# Nanobody substitutions against a YolD-like protein

The target was a YolD-like protein from Bacilli.

Target sequence: MRIRDRGKLKFMPAHFMPEHRALLRELARDALRQPKPLLDEYEILEMENRICYAMEYTYQVKITKWDDGFSYEEKGHVHFLDPIRKEVRMVTGDGSAIAIKFADIIAVEVVE

Starting nanobody: EVQLVESGGGLVQPGGSLTLSCAASGFIFRFSSMAWYRQAPGKKRELVAGIDIGGGTHYDDSVKGRFTISRDNAKNSVYLQMNSLRAEDTAVYYCARESFLSAPRRAIVWGQGTLVTVSS

In silico complex, binder last:
Amino acid sequence: MRIRDRGKLKFMPAHFMPEHRALLRELARDALRQPKPLLDEYEILEMENRICYAMEYTYQVKITKWDDGFSYEEKGHVHFLDPIRKEVRMVTGDGSAIAIKFADIIAVEVVE
Amino acid sequence: EVQLVESGGGLVQPGGSLTLSCAASGFIFRFSSMAWYRQAPGKKRELVAGIDIGGGTHYDDSVKGRFTISRDNAKNSVYLQMNSLRAEDTAVYYCARESFLSAPRRAIVWGQGTLVTVSS
Repeated sequence: MRIRDRGKLKFMPAHFMPEHRALLRELARDALRQPKPLLDEYEILEMENRICYAMEYTYQVKITKWDDGFSYEEKGHVHFLDPIRKEVRMVTGDGSAIAIKFADIIAVEVVE
Repeated sequence: EVQLVESGGGLVQPGGSLTLSCAASGFIFRFSSMAWYRQAPGKKRELVAGIDIGGGTHYDDSVKGRFTISRDNAKNSVYLQMNSLRAEDTAVYYCARESFLSAPRRAIVWGQGTLVTVSS
């Protein structure tokens, strides 16, 4: 579906313009983008300890990961720490297997 | 309280061997990265060998082929087997816990050290 020429019609009552809506959503999203949080060594150690504690006692974790200006939460069980790929591997509540890069982790909470 | 206690240092002749041990307590050892560092008089403390949580190892080029790091998670211990010792290996050797989330990787807990002297 093409956007109509703005010089010929004041509005488009029957036409859907998906490429305009996608662009406007991306512009709105970009305006909300934030700089990545800086973590000190103490915060990194605390996150590390929480991951290890949850793995030892089979608790769930909620990991907040950073992705290009936004944070996202993942909740589940960590089953592997991959030092070669530098990622945490976990299974979420719906059974999905995911990987989160060490460098993208900005917060960890243990869910007892 | 987090503690790392090294043992096994001593005086040895060039070409000899020693095994260093490090007993860890106060943290969940099997999920930690561990390393041995050494510091000769007047020099900076330098990495000798590391072992990650999956058992993968890495070595400084000066000790590769002569030293072997290993761990025993049931005993909360890390070891350094040092073979073909040279005078330049004389140093205080420190056990360390390393962060796996840090970039670059760094030691976050240190033991008090054990002296290794290689002398004829």

All structures and binding effects here were computed, not measured, and may be mistaken.

## Round 1: F100R, L101F

In the binder's CDR3, Phe100 lay against target Glu48, Cys52, Leu81 and Phe102, and Leu101 against Met47, Glu48 and Phe102. Both made backbone hydrogen bonds to Glu48. As a result of the substitutions, predicted affinity fell sharply, and the starting design remained the template.

No reliable binding pose emerged. Placing a charge among nonpolar residues was a plausible cost, though Phe101 may also have crowded the site.

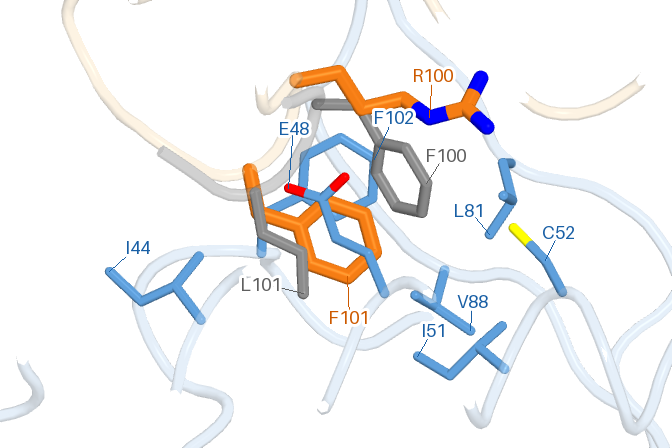
F100R and L101F near target Glu48, Leu81 and Phe102, with old side chains gray, new ones orange and target residues blue. Dashes in these pictures mark polar contacts in a single prediction; a bond that most other predictions lack is treated as absent in the text.

## Round 2: D52V, E98H

Asp52 in CDR2 rested on target Pro83, while Glu98 in CDR3 grazed target Glu48. With both substitutions engineered in, the target was predicted to find the binder an essentially unchanged partner. The template stayed.

Val52 made no lasting contact, His98 still grazed Glu48, and binder Phe100 reached target Ile51. Neither binder carboxylate seemed essential.

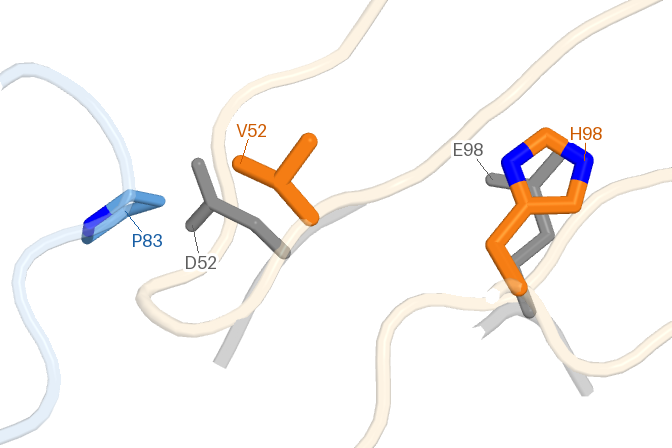
D52V and E98H with target Pro83.

## Round 3: D52W, S99M

Binder Asp52 touched target Pro83, and Ser99 in CDR3 hydrogen-bonded to target Glu48. The pair was flagged for a predicted affinity loss and dropped.

Trp52 met target Pro83 and Ile84, while Met99 met Glu41, Ile44, Leu45 and Glu48. The added packing perhaps failed to repay the lost hydrogen bond or the cost of fitting larger side chains.

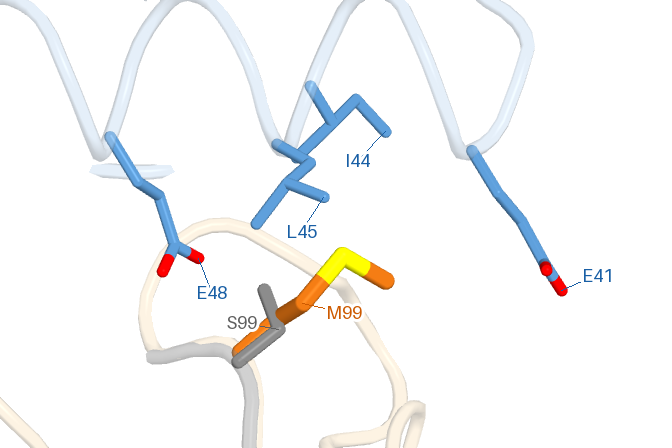
S99M beside target Glu41, Ile44, Leu45 and Glu48.

## Round 4: R97S, R106N

In CDR3, Arg97 formed a salt bridge with target Glu48 and a hydrogen bond to Asn49, while Arg106 paired with target Glu41. Replacing both lowered modelled affinity greatly, so the template stood.

The variant could not be placed with confidence. Removing two positive charges probably weakened attraction to this acidic helix.

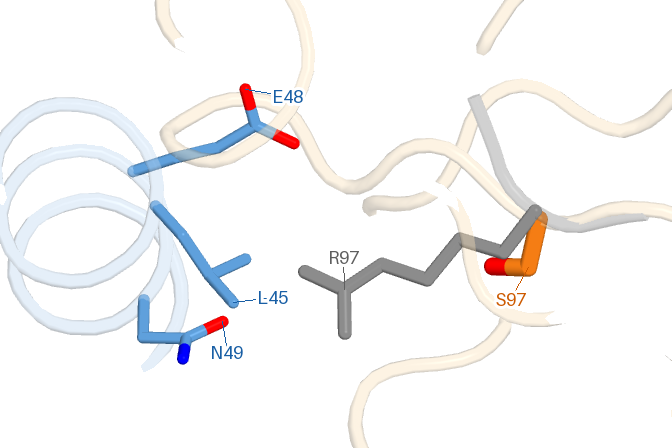
R97S laid onto the earlier design's pose, near target Leu45, Glu48 and Asn49.

## Round 5: F31Y, G54L

Phe31 in CDR1 covered target Cys52, Met55 and Glu56, whereas Gly54 in CDR2 had no consistent contact. The substituted binder was predicted to be a tighter partner and became the template.

Tyr31 kept the same neighbors, Leu54 reached target Phe80 and Pro83, and binder Ile108 met target Leu45. Leucine plausibly buried nonpolar surface that glycine could not, but its share was not separated from the tyrosine's.

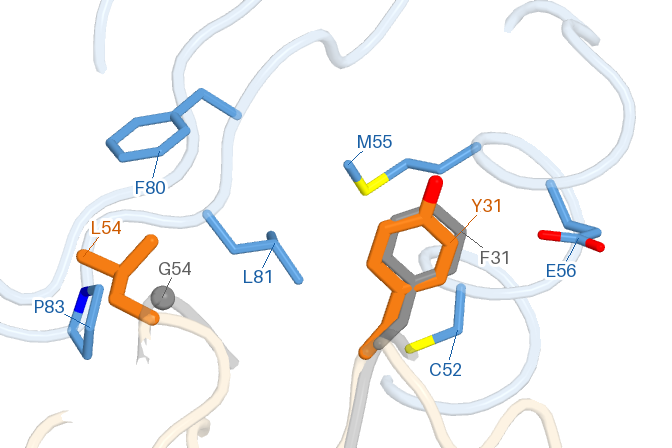
F31Y and G54L with target Cys52, Met55, Glu56, Phe80 and Pro83.

## Round 6: Y31P, L101F

Binder Tyr31 sat on target Cys52, Met55 and Glu56, and binder Leu101 on Met47, Glu48 and Phe102. The prediction flagged a large affinity loss, and the pair was discarded.

No dependable pose was found. Proline may have distorted CDR1, and Phe101, shared with round 1, may have been too bulky. Neither was tested alone.

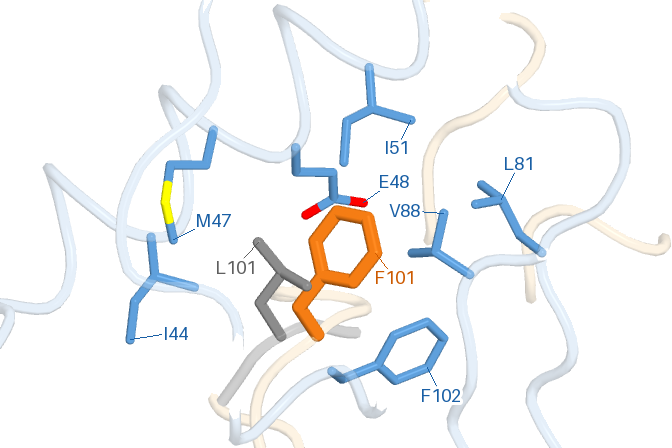
L101F among target Met47, Glu48, Ile51 and Phe102.

## Round 7: I53N

Ile53 in CDR2 leaned on Leu81, in a target strand. As a result of I53N, predicted affinity increased, and the variant became the template.

Asn53 hydrogen-bonded to the backbone of target Leu81 and touched Pro83. Its amide likely satisfied a backbone polar group, which isoleucine's hydrocarbon side chain could not do.

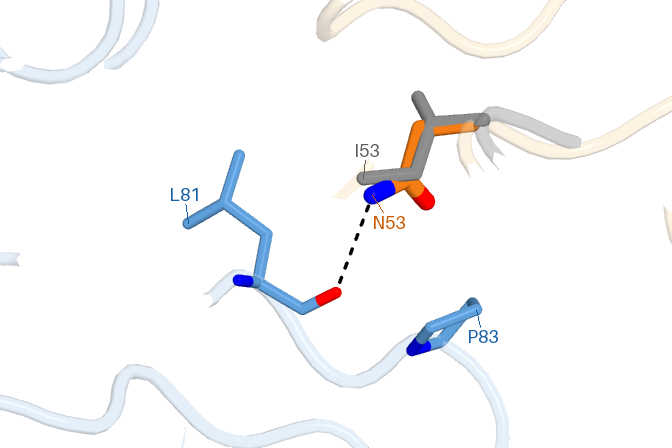
I53N beside target Leu81 and Pro83.

## Round 8: L101D

Binder Leu101 contacted target Met47, Glu48 and Phe102. With aspartate there, the binder was modelled as a partner of similar strength, and the template was kept.

Asp101 touched target Ala103 instead, and binder Val109 met target Leu45. Binder Arg97 lost its salt bridge, and Phe100 left target Ile51. The contacts did not explain why so much change was tolerated.

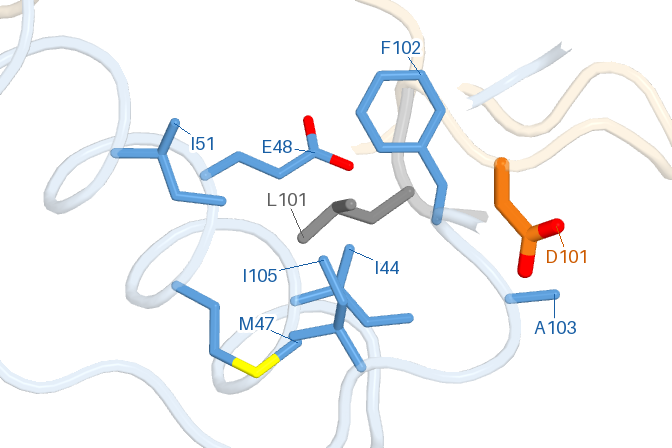
L101D near target Met47, Glu48, Phe102 and Ala103.

## Round 9: S99K, R106Y

Binder Ser99 hydrogen-bonded to target Glu48, and binder Arg106 formed a salt bridge with Glu41. The substitutions drew a flag for a steep predicted affinity loss and were not kept.

Lys99 lay against target Ile44 and Glu48 without forming a salt bridge, and Tyr106 only brushed Glu41. Binder Asn53, Arg97 and Phe100 also lost interactions, suggesting a wider shift in fit.

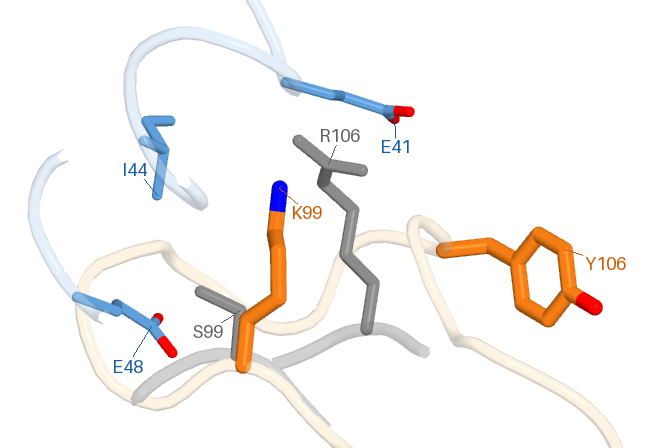
S99K and R106Y with target Glu41, Ile44 and Glu48.

## Round 10: Y31M, D52Q

Binder Tyr31 covered target Cys52, Met55 and Glu56, and binder Asp52 touched Pro83. After both substitutions, computed affinity dropped sharply, leaving the template in place.

Met31 and Gln52 retained those partners, but binder Asn53 lost its hydrogen bond and its contact with target Pro83. Losing the aromatic ring or lengthening binder residue 52 may have displaced CDR2.

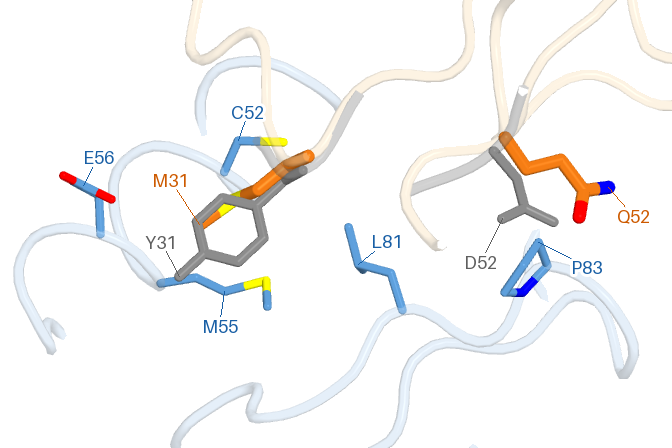
Y31M and D52Q with target Cys52, Met55, Glu56, Leu81 and Pro83.

## Round 11: L54V

Binder Leu54 rested on target Phe80 and Pro83. With valine engineered in, the target was expected to find much the same partner. The template kept leucine.

Val54 preserved both contacts, though binder Asn53 slipped off Pro83. A smaller hydrophobic side chain apparently sufficed.

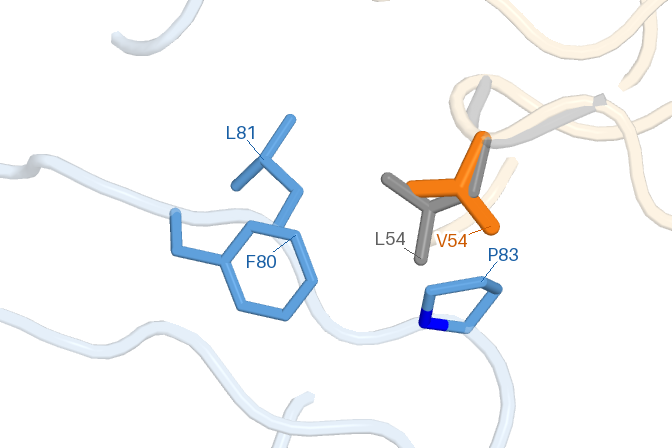
L54V beside target Phe80, Leu81 and Pro83.

## Round 12: F100L, L101V

Binder Phe100 spanned target Glu48, Ile51, Cys52, Leu81 and Phe102, while binder Leu101 touched Met47, Glu48 and Phe102. The pair was flagged for weaker predicted binding and set aside.

Both backbone hydrogen bonds survived, but Leu100 packed only against Leu81, and Val101 lost Met47. The smaller side chains probably underfilled this hydrophobic patch.

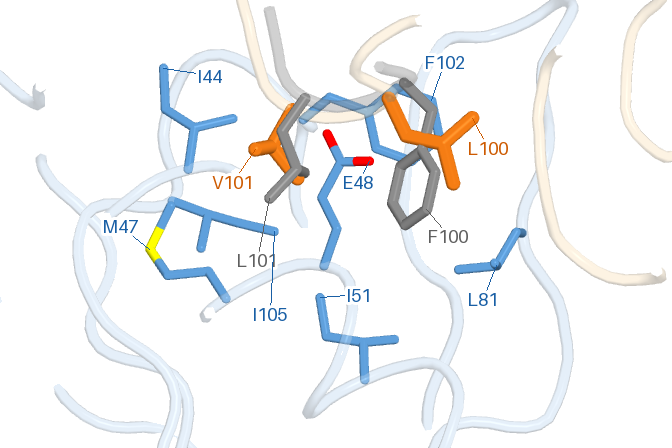
F100L and L101V among target Met47, Glu48, Ile51, Leu81 and Phe102.

## Round 13: L54V, E98L

Binder Leu54 lay on target Phe80 and Pro83, and binder Glu98 skimmed Glu48. Predicted affinity held after the substitutions, and the template was unchanged.

Val54 behaved as in round 11, Leu98 stayed marginal, and binder Leu101 gained target Ile105. Position 98 seemed too peripheral to matter much.

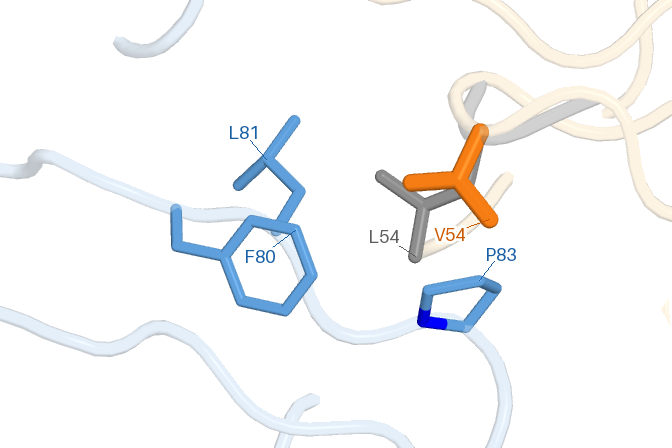
L54V with target Phe80, Leu81 and Pro83.

## Round 14: S33F, I108L

Ser33 in CDR1 had no stable contact, and Ile108 in CDR3 only grazed target Leu45 and Glu48. Carrying both substitutions, the binder was predicted to be a tighter partner and became the template.

Phe33 met target Pro83, and Leu108 lay along Glu41, Ile44 and Leu45. Binder Leu101 added target Ile51 and Ile105, and binder Val109 added Leu45. This broader packing apparently outweighed the binder's loss of the Arg97 salt bridge, the Ser99 hydrogen bond and the contact from Asn53 to Pro83.

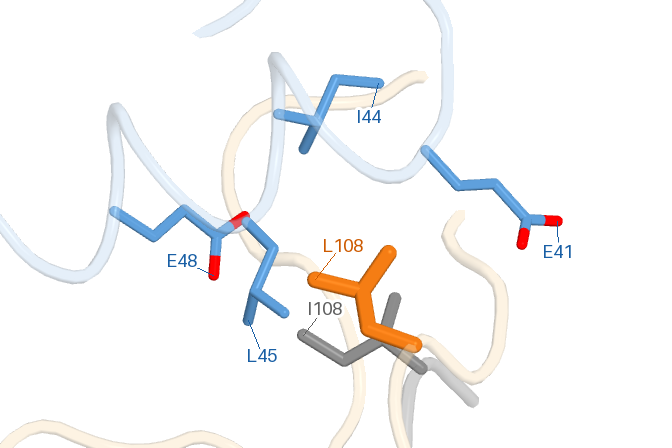
I108L beside target Glu41, Ile44, Leu45 and Glu48.

## Round 15: F27S, L101I

Phe27 in CDR1 brushed target Asn49, and binder Leu101 contacted Met47, Glu48, Ile51, Phe102 and Ile105. The pair was flagged as a predicted no-op for affinity and was not adopted.

Ser27 remained peripheral, while Ile101 traded target Ile51 and Phe102 for Ile44. Binder Ser99 regained its hydrogen bond, and Phe100 lost target Cys52. These exchanges may have cancelled out.

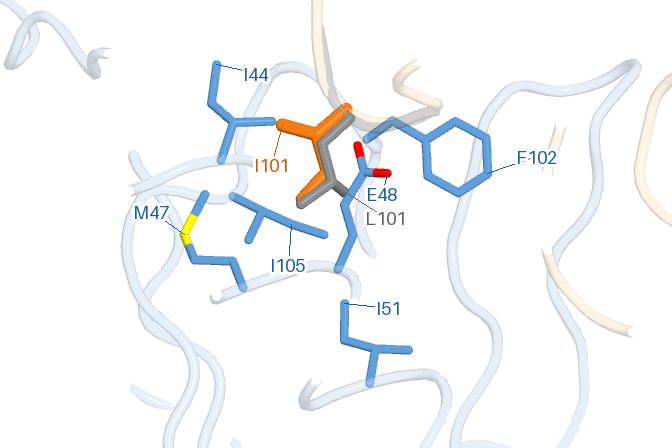
L101I among target Ile44, Met47, Glu48, Ile51, Phe102 and Ile105.

## Round 16: D52G, R106Y

Binder Asp52 touched target Pro83, while binder Arg106 by now only skimmed Leu39, Asp40, Glu41 and Ile44. As a result of the substitutions, predicted affinity fell steeply, and neither was kept.

Tyr106 settled on target Glu41 and binder Ser99 regained its hydrogen bond, but Gly52 held no contact. Binder Asn53 lost its hydrogen bond, Leu54 left target Pro83, and Phe100 left target Cys52. Glycine may have loosened CDR2, although R106Y also featured in round 9's large loss.

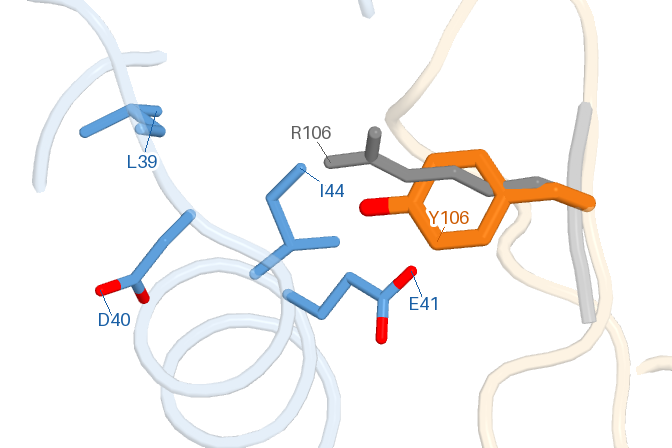
R106Y near target Leu39, Asp40, Glu41 and Ile44.

## What the predictions favored

The best design came from round 14 and carried F31Y, S33F, I53N, G54L and I108L. It was predicted to bind far better than the start, with a confidently modelled interface.

Final nanobody: EVQLVESGGGLVQPGGSLTLSCAASGFIFRYSFMAWYRQAPGKKRELVAGIDNLGGTHYDDSVKGRFTISRDNAKNSVYLQMNSLRAEDTAVYYCARESFLSAPRRALVWGQGTLVTVSS

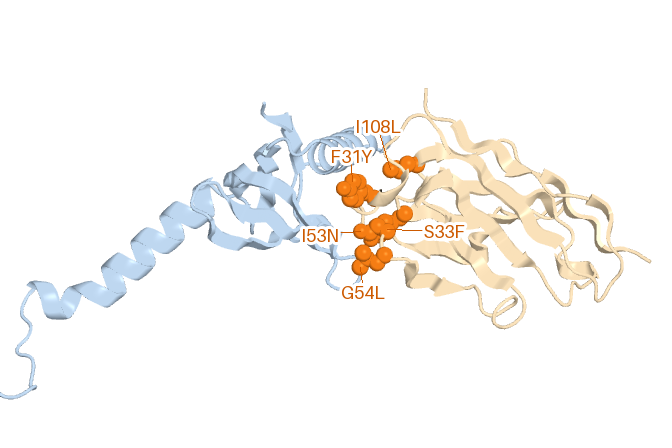
The final complex, with the target pale blue, the binder pale orange and side chains that differ from the start as orange spheres.

The predictions favored a hydrophobic CDR3 center, with Phe100 and Leu101 between the target's helix and its Leu81 and Phe102, backbone-bonded to Glu48. Binder Leu108 and Val109 extended the packing to target Leu45. In CDR1, the best design had an aromatic residue at 31 against target Cys52 and Met55, and Arg30 paired with target Glu56. Around target Phe80 to Pro83, it had phenylalanine at 33, an aliphatic residue at 54 and a hydrogen-bonding asparagine at 53, the only gain isolated to one substitution.

Binder positions 27 and 98 appeared permissive, and 101 accepted isoleucine and even aspartate. On evidence from paired substitutions only, the predictions argued against replacing the rings at 31 or 100, putting phenylalanine at 101, lengthening Ser99, or giving up the CDR3 arginines facing the acidic helix. Binder position 52 tolerated valine, but tryptophan, glutamine and glycine each accompanied a predicted loss.